# Mutations in a minibinder against a TIR domain-containing protein

The target was a TIR domain-containing protein from Actiniaria.

Target sequence: MTEFKVLFLYTKKDKHNSEELKDYLRMKLGSHVKLNNILDVLGNQSTLEDELFQSKCIVLVYSKTCEDYLQEGYSEFRDDFVTFDGSIIKAFVQEDTVTNRIVVVYFNSEQPKDWIAKRLGTSRLFHLEGDCFDKVDPRLDEFVQTVKSLTKKQLK

Starting binder sequence: SNEEFESIEKERIELKEAVEADDNLPLEVLEEYFDQAADLIERLIKYRKEAGSNTKEMRLLYQNLLYLAYLTDERIEKAKEEEARRNQ

Structure prediction before any mutation:
């Protein structure tokens, strides 16, 4: 059975919304797609680097805390901690051969910094509303279609 | 220094053992263990910056500390939910 992996990366404050989004996405994707968070990676004795390279889609849930860690800074860990090593993710986002697998989601009103849009393109950035996944939302539909396109089975 | 890295790893192992020894730790103890994991992460970040490097061993220790913090936080959340339910 061929599995295509999607990896969700988020900070604690976005955990609830990210897991709800992941559950929603689970309902929209075929059984050939496995949705992982960092606990799934570490619980299976894998590494973040390996899972980044093996995943067909990386859903990066972006926030100010996330930005701070991407800039190799430390932020208020005890108030909002990341589920990933920011230095690894920043290097990954800089790689031309892998940037097309990254999708950015943000739930708050603060937009991702310009460098992310310049690197990934605005079509990979999705401002979604948490706790509202039962509503008709074109941006959510576009997010789902983007993930579907990245995890589409290849026919002979 | 190499001594600081080895000290962080030793403390992580001891903390992991303490967290895993008892599935029924009180909320206050879980919160203390989370704070200890957070302290180790802060020390490792400082160590990496001072060393000017981020070796595979440093990245693995970081990931192991994150795993410990995340699992401890999940237990904290469950303990808080259980206390809220009892107090209704």
């Amino acid at each position: 059975m061929t599995e295509f992996k999607v990896l969700f990366l988020y900070t604690k404050k976005d955990k609830h919304n990210s897991e709800e989004l992941k559950d929603y996405l689970r309902m929209k994707l075929g059984s050939h797609v496995k949705l992982n968070n960092i606990l799934d990676v570490l619980g299976n004795q894998s590494t973040l680097e390996d899972e980044l390279f093996q995943s067909k889609c990386i859903v990066l849930v972006y926030s100010k805390t996330c930005e701070d860690y991407l800039q190799e800074g430390y932020s208020e860990f005890r108030d909002d901690f990341v589920t990933f090593d920011g230095s690894i993710i920043k290097a990954f986002v800089q790689e031309d051969t892998v940037t097309n697998r990254i999708v950015v989601v943000y739930f708050n009103s603060e937009q991702p910094k310009d460098w992310i849009a310049k690197r990934l393109g605005t079509s990979r950035l999705f401002h979604l509303e948490g706790d509202c996944f039962d509503k008709v939302d074109p941006r959510l539909d576009e997010f789902v279609q983007t993930v579907k396109s990245l995890t589409k089975k290849q026919l002979k | 220094s190499n001594e600081e890295f080895e000290s962080i790893e030793k403390e992580r192992i001891e903390l992991k053992e303490a967290v895993e020894a008892d599935d029924n730790l009180p909320l206050e103890v879980l919160e203390e263990y989370f704070d200890q994991a957070a302290d180790l992460i802060e020390r490792l970040i400082k160590y990496r910056k001072e060393a000017g490097s981020n070796t595979k061993e440093m990245r693995l220790l970081y990931q192991n500390l994150l795993y410990l913090a995340y699992l401890t936080d999940e237990r904290i959340e469950k303990a808080k939910e259980e206390e809220a339910r009892r107090n209704q």

All structures and binding effects were computed rather than measured, and experiments might show otherwise.

## Gln63Glu and Glu74Asp

In binder helix 3, Gln63 touched target Leu48 and hydrogen-bonded to its backbone, while Glu74 formed a salt bridge with target Lys15. When Gln63Glu and Glu74Asp were introduced, predicted affinity rose. Both residues kept these interactions, and Glu63 also reached target Leu42. Binder Tyr70 gained packing against target Tyr10, while binder Leu71 left target Leu39. A closer fit may have helped, but neither mutation was tested alone. This design became the template, the best so far and the basis for further mutations.

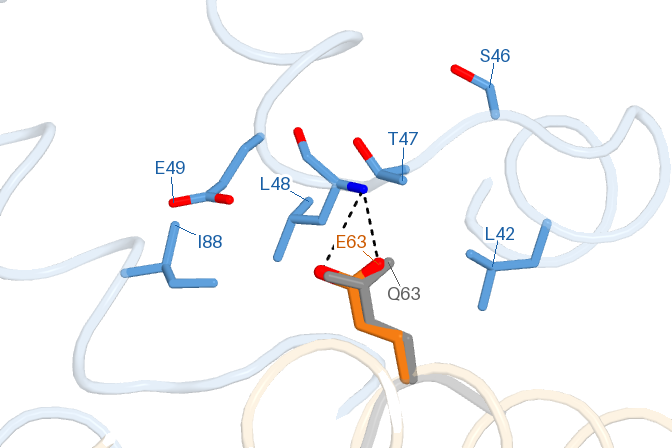
Gln63Glu, with the old side chain gray, the new one orange and target residues, including Leu42 and Leu48, blue. Throughout, dashed lines are the polar contacts of just the one model drawn; the description keeps to bonds found in a majority of the models.

## Arg48Tyr and Glu77Lys

Binder Arg48 formed a salt bridge with target Asp85, and binder Glu77 with target Lys12 and Lys15. The net prediction for Arg48Tyr with Glu77Lys was far poorer binding. The binder could not be placed reliably, leaving its new contacts unknown. A lysine facing two lysines was plausibly repelled, although losing Arg48 may also have mattered.

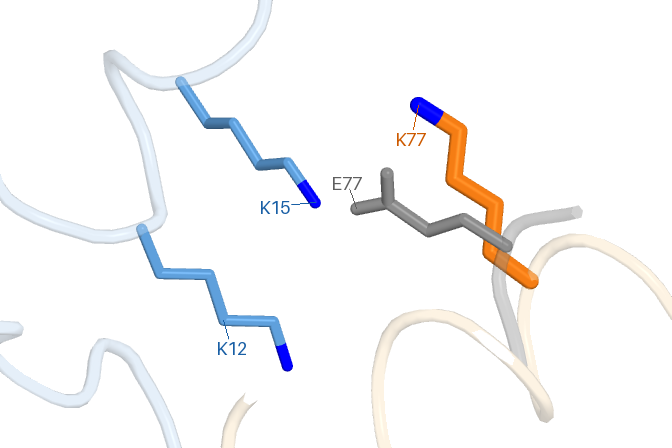
Glu77Lys beside target Lys12 and Lys15.

## Arg48Tyr and Lys49Phe

Arg48Tyr was next combined with Lys49Phe, replacing the partner of target Asp85 and a lysine that grazed target Glu72 and Tyr74. Modelled in complex, this design seemed a weaker binder. Phe49 rested against target Tyr74, but Tyr48 found no lasting partner, suggesting that the added packing could not repay the lost salt bridge.

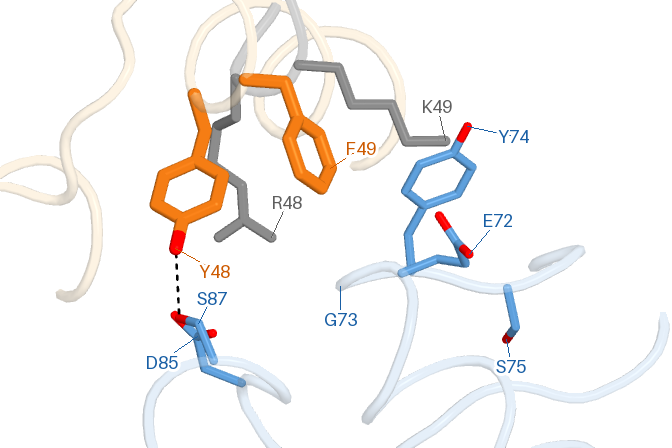
Arg48Tyr and Lys49Phe near target Glu72, Tyr74 and Asp85.

## Tyr62His

Tyr62, in binder helix 3, lay against target Asp85. The binder carrying Tyr62His underperformed the template in predicted binding. Histidine kept that contact and even added a hydrogen bond to Asp85, so the contacts alone did not explain the decline. Its smaller, more polar ring may have filled the site less well.

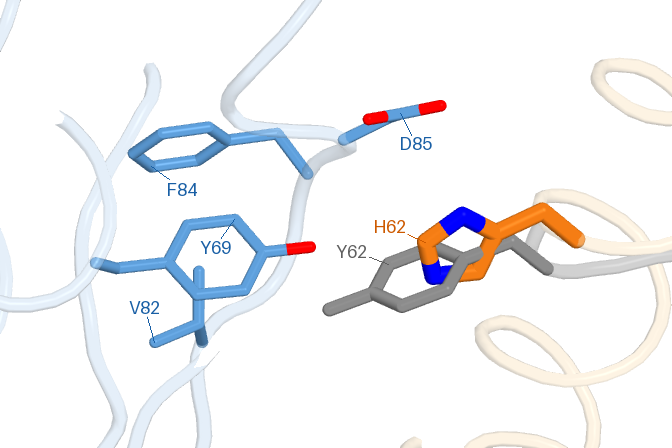
Tyr62His with target Tyr69, Phe84 and Asp85.

## Phe34Met and Asp73Glu

Phe34, in binder helix 2, touched target Phe77 and Phe81, while binder Asp73 touched target Phe81 and paired with target Lys12. Modelling suggested that, upon Phe34Met and Asp73Glu, the binder lost affinity. Glu73 preserved its contacts, but Met34 retained only Phe81. Binder Asp35 and Asp39 also lost polar links to target Arg78, as did binder Glu77 to target Lys12. Either reduced aromatic packing or the longer acid could have been responsible.

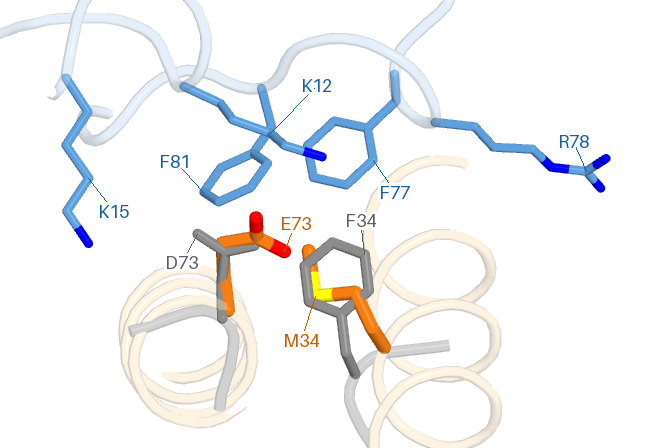
Phe34Met and Asp73Glu with target Lys12, Phe77, Arg78 and Phe81.

## Ala38Tyr and Tyr70Leu

Ala38, in binder helix 2, touched target Phe77 and Arg78. Tyr70, in helix 3, hydrogen-bonded to target Tyr10 and sat among target Lys15, Ile38, Leu39, Phe81 and Thr83. With Ala38Tyr and Tyr70Leu in place, computed affinity increased.

Tyr38 hydrogen-bonded to the backbone of target Ser75 and leaned on target Arg78 and Phe81. Leu70 gave up Tyr10 and Lys15 but kept the other, largely nonpolar contacts. The new ring may have covered the target loop better while leucine sufficed for the hydrophobic patch, though their contributions were not separated. Both were carried forward.

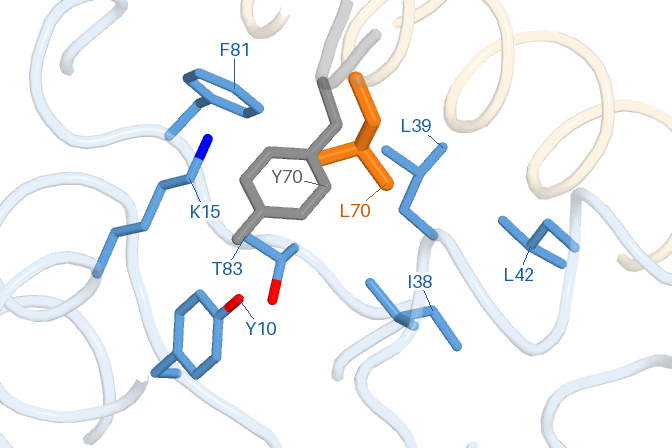
Tyr70Leu among target Tyr10, Ile38, Leu39, Phe81 and Thr83.

## Tyr62Phe

In the new template, binder Tyr62 hydrogen-bonded to target Tyr69 as well as touching target Asp85. On balance, Tyr62Phe left predicted binding about the same. Phenylalanine kept the packing without the hydrogen bond, implying that the ring mattered more than the hydroxyl. The template retained tyrosine.

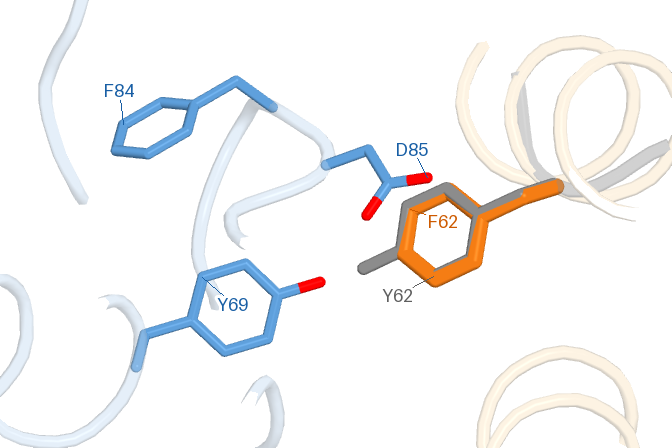
Tyr62Phe beside target Tyr69, Phe84 and Asp85.

## Ile45Val and Leu66Phe

Ile45, in binder helix 2, contacted target Tyr74, and Leu66, in helix 3, contacted target Leu42, Thr83 and Phe84. The modelled Ile45Val and Leu66Phe design appeared to bind more weakly. Val45 still reached Tyr74, whereas Phe66 switched to target Phe81 and Val82. The rigid ring perhaps fitted poorly where leucine had sat, although a cost from the smaller valine could not be excluded.

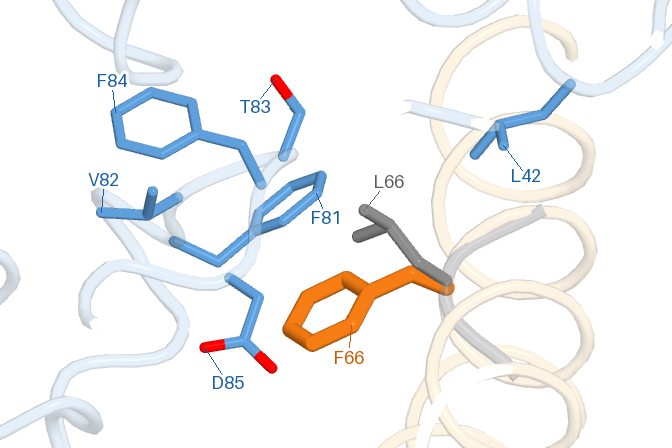
Leu66Phe with target Leu42, Phe81, Val82, Thr83 and Phe84.

## Asn54Gln

Asn54, in a binder loop, hydrogen-bonded to target Ser87. The design carrying Asn54Gln roughly matched the template in predicted binding and was not adopted. The longer amide only brushed target Asp85 and Ser87, suggesting that the hydrogen bond had contributed little.

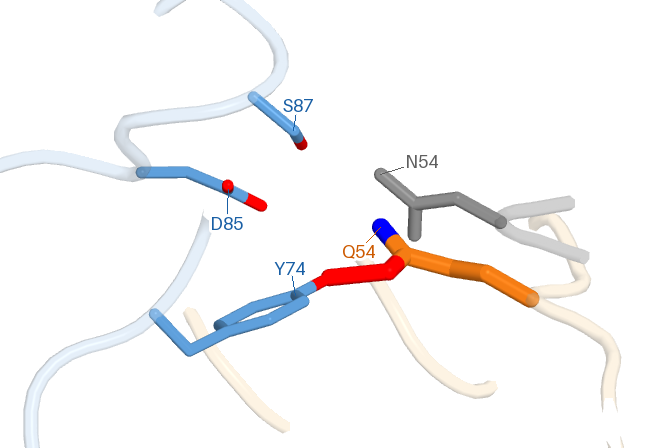
Asn54Gln near target Asp85 and Ser87.

## Ile45Arg and Arg59Val

Binder Ile45 touched target Tyr74, while Arg59, in helix 3, paired with target Glu49 and lay against target Ile88. Calculations indicated that the binder retained about the same affinity after Ile45Arg and Arg59Val. Arg45 hydrogen-bonded to target Ser75, and binder Arg48 to target Ser87. Val59 scarcely reached Ile88, and binder Glu42 lost its salt bridge with target Arg78. Gains and losses may have cancelled, and the template was unchanged.

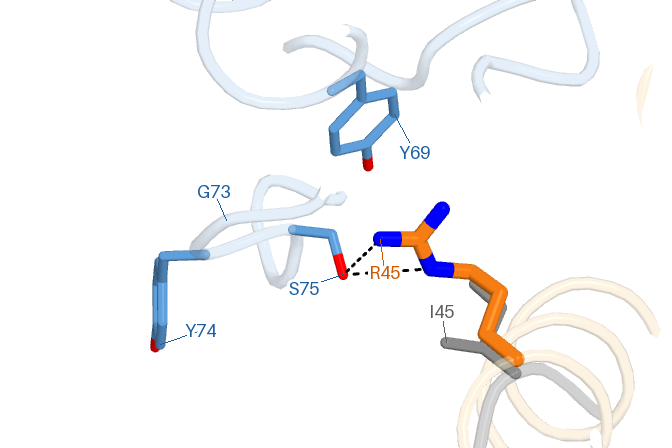
Ile45Arg beside target Tyr74 and Ser75.

## Tyr62Lys

Tyr62Lys removed the binder ring that contacted target Tyr69 and Asp85. When this mutation was made, predicted affinity fell. Lysine hydrogen-bonded to Tyr69 but no longer packed against Asp85, and binder Asn54 and Glu63 lost contacts with target Ser87 and Leu48, respectively. Together with histidine and phenylalanine, this pointed to a preference for a six-membered aromatic ring.

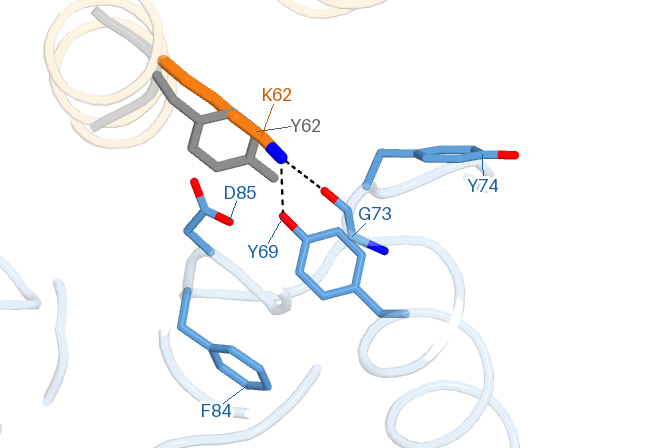
Tyr62Lys with target Tyr69, Phe84 and Asp85.

## Asp39Arg and Asp73Met

Binder Asp39, in helix 2, and Asp73 formed salt bridges with target Arg78 and Lys12, respectively. The computed result of Asp39Arg with Asp73Met was poorer binding. Arg39 had no stable partner, and Met73 kept its packing without the charge pairing. Binder Asp35, Glu42 and Glu77 also lost polar links to those basic residues. Extra packing around target Phe81 apparently failed to compensate.

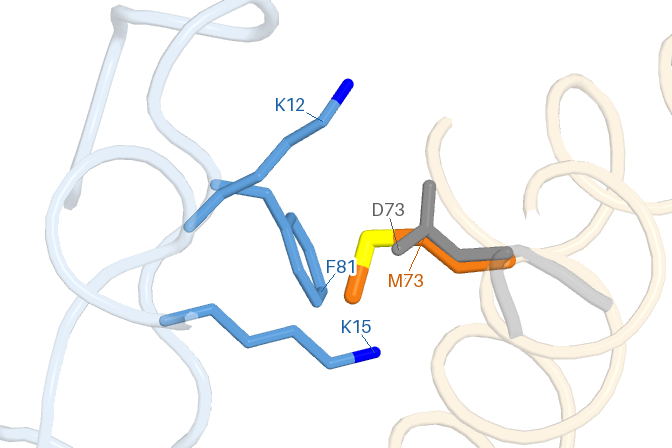
Asp73Met near target Lys12, Lys15 and Phe81.

## Glu77Asp

Glu77, in binder helix 3, bridged target Lys12 and Lys15 and packed against the latter. Modelled with the target, the Glu77Asp design seemed a stronger binder and became the template. Aspartate kept both salt bridges and shed the packing. No new contact explained the gain, but a shorter side chain may lose less freedom when held between the lysines.

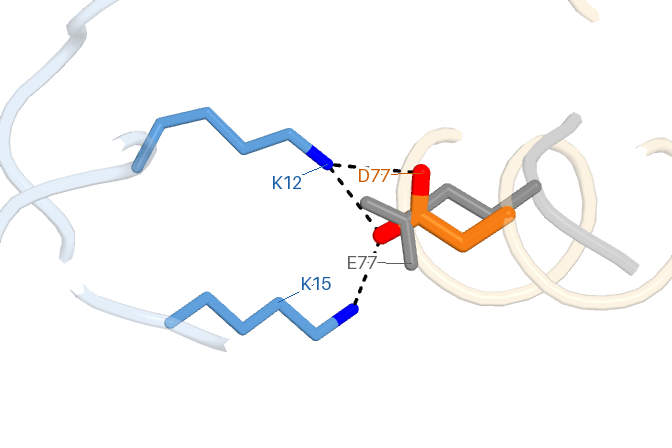
Glu77Asp beside target Lys12 and Lys15.

## Glu63Thr and Asp73Gln

Binder Glu63 touched target Leu42, Thr47 and Leu48 and hydrogen-bonded to the Leu48 backbone. Binder Asp73 touched target Phe81 and now paired with both target Lys12 and Lys15. The design carrying Glu63Thr and Asp73Gln fell far short of the template in predicted binding. Thr63 reached only Leu42, while Gln73 touched and hydrogen-bonded to Lys12 alone. Losing reach at one site and charge at the other probably loosened helix 3, in unknown proportions.

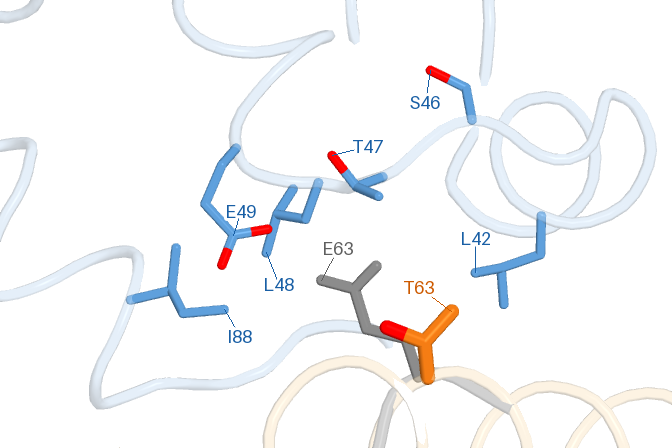
Glu63Thr with target Leu42, Thr47 and Leu48.

## Glu63Arg

Glu63Arg replaced the same binder glutamate, with its bond to the target Leu48 backbone. Modelling suggested that the binder lost affinity. Arginine touched target Leu42 and hydrogen-bonded to the backbones of target Leu42 and Ser46, but left Thr47 and Leu48. Binder Arg48 also parted from target Asp85. As with threonine, leaving Leu48 may have been costly.

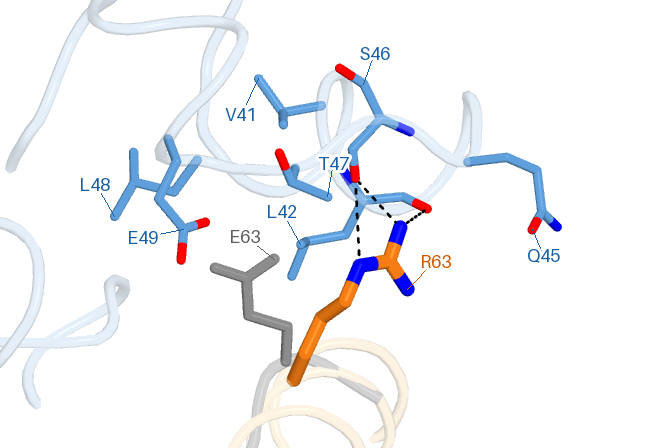
Glu63Arg near target Leu42, Ser46 and Leu48.

## Final design and target preferences

The best design carried Ala38Tyr, Gln63Glu, Tyr70Leu, Glu74Asp and Glu77Asp. It was predicted to bind far better than the starting binder, with a confidently modelled interface.

Final sequence: SNEEFESIEKERIELKEAVEADDNLPLEVLEEYFDQAYDLIERLIKYRKEAGSNTKEMRLLYENLLYLALLTDDRIDKAKEEEARRNQ

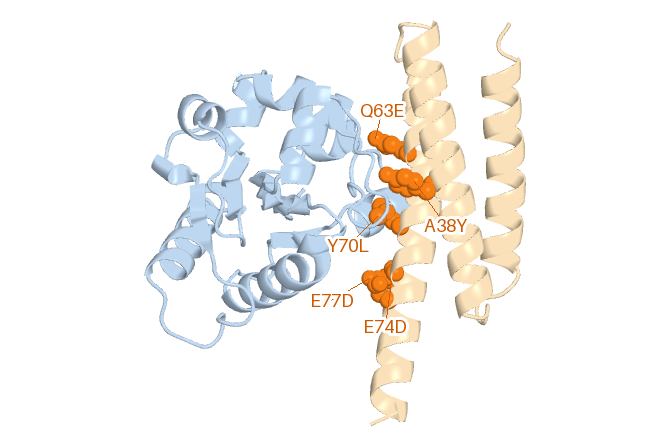
The final complex, with the target pale blue, the binder pale orange and side chains differing from the start as orange spheres.

Along binder helix 3, the predictions favored short acids at 73, 74 and 77, facing target Lys12 and Lys15, although only position 77 was tested alone. They also favored binder Leu66, Tyr67 and Leu70 over the hydrophobic surface around target Leu39 and Leu42, tyrosine or phenylalanine at 62, and glutamate at 63 reaching the target Leu48 backbone.

On helix 2, the favored design placed aromatic residues at 34 and 38 against target Arg78 and Phe81, acids at 35, 39 and 42 around that arginine, and Arg48 opposite target Asp85. Binder position 54, and positions 45 and 59 changed together, appeared more tolerant.

The predictions argued directly against histidine or lysine at binder position 62 and arginine at 63. Less conclusively, paired mutations argued against removing or reversing the charges at 39, 48, 73 and 77, lengthening Asp73, shortening Glu63, enlarging Leu66 or giving up the ring at 34.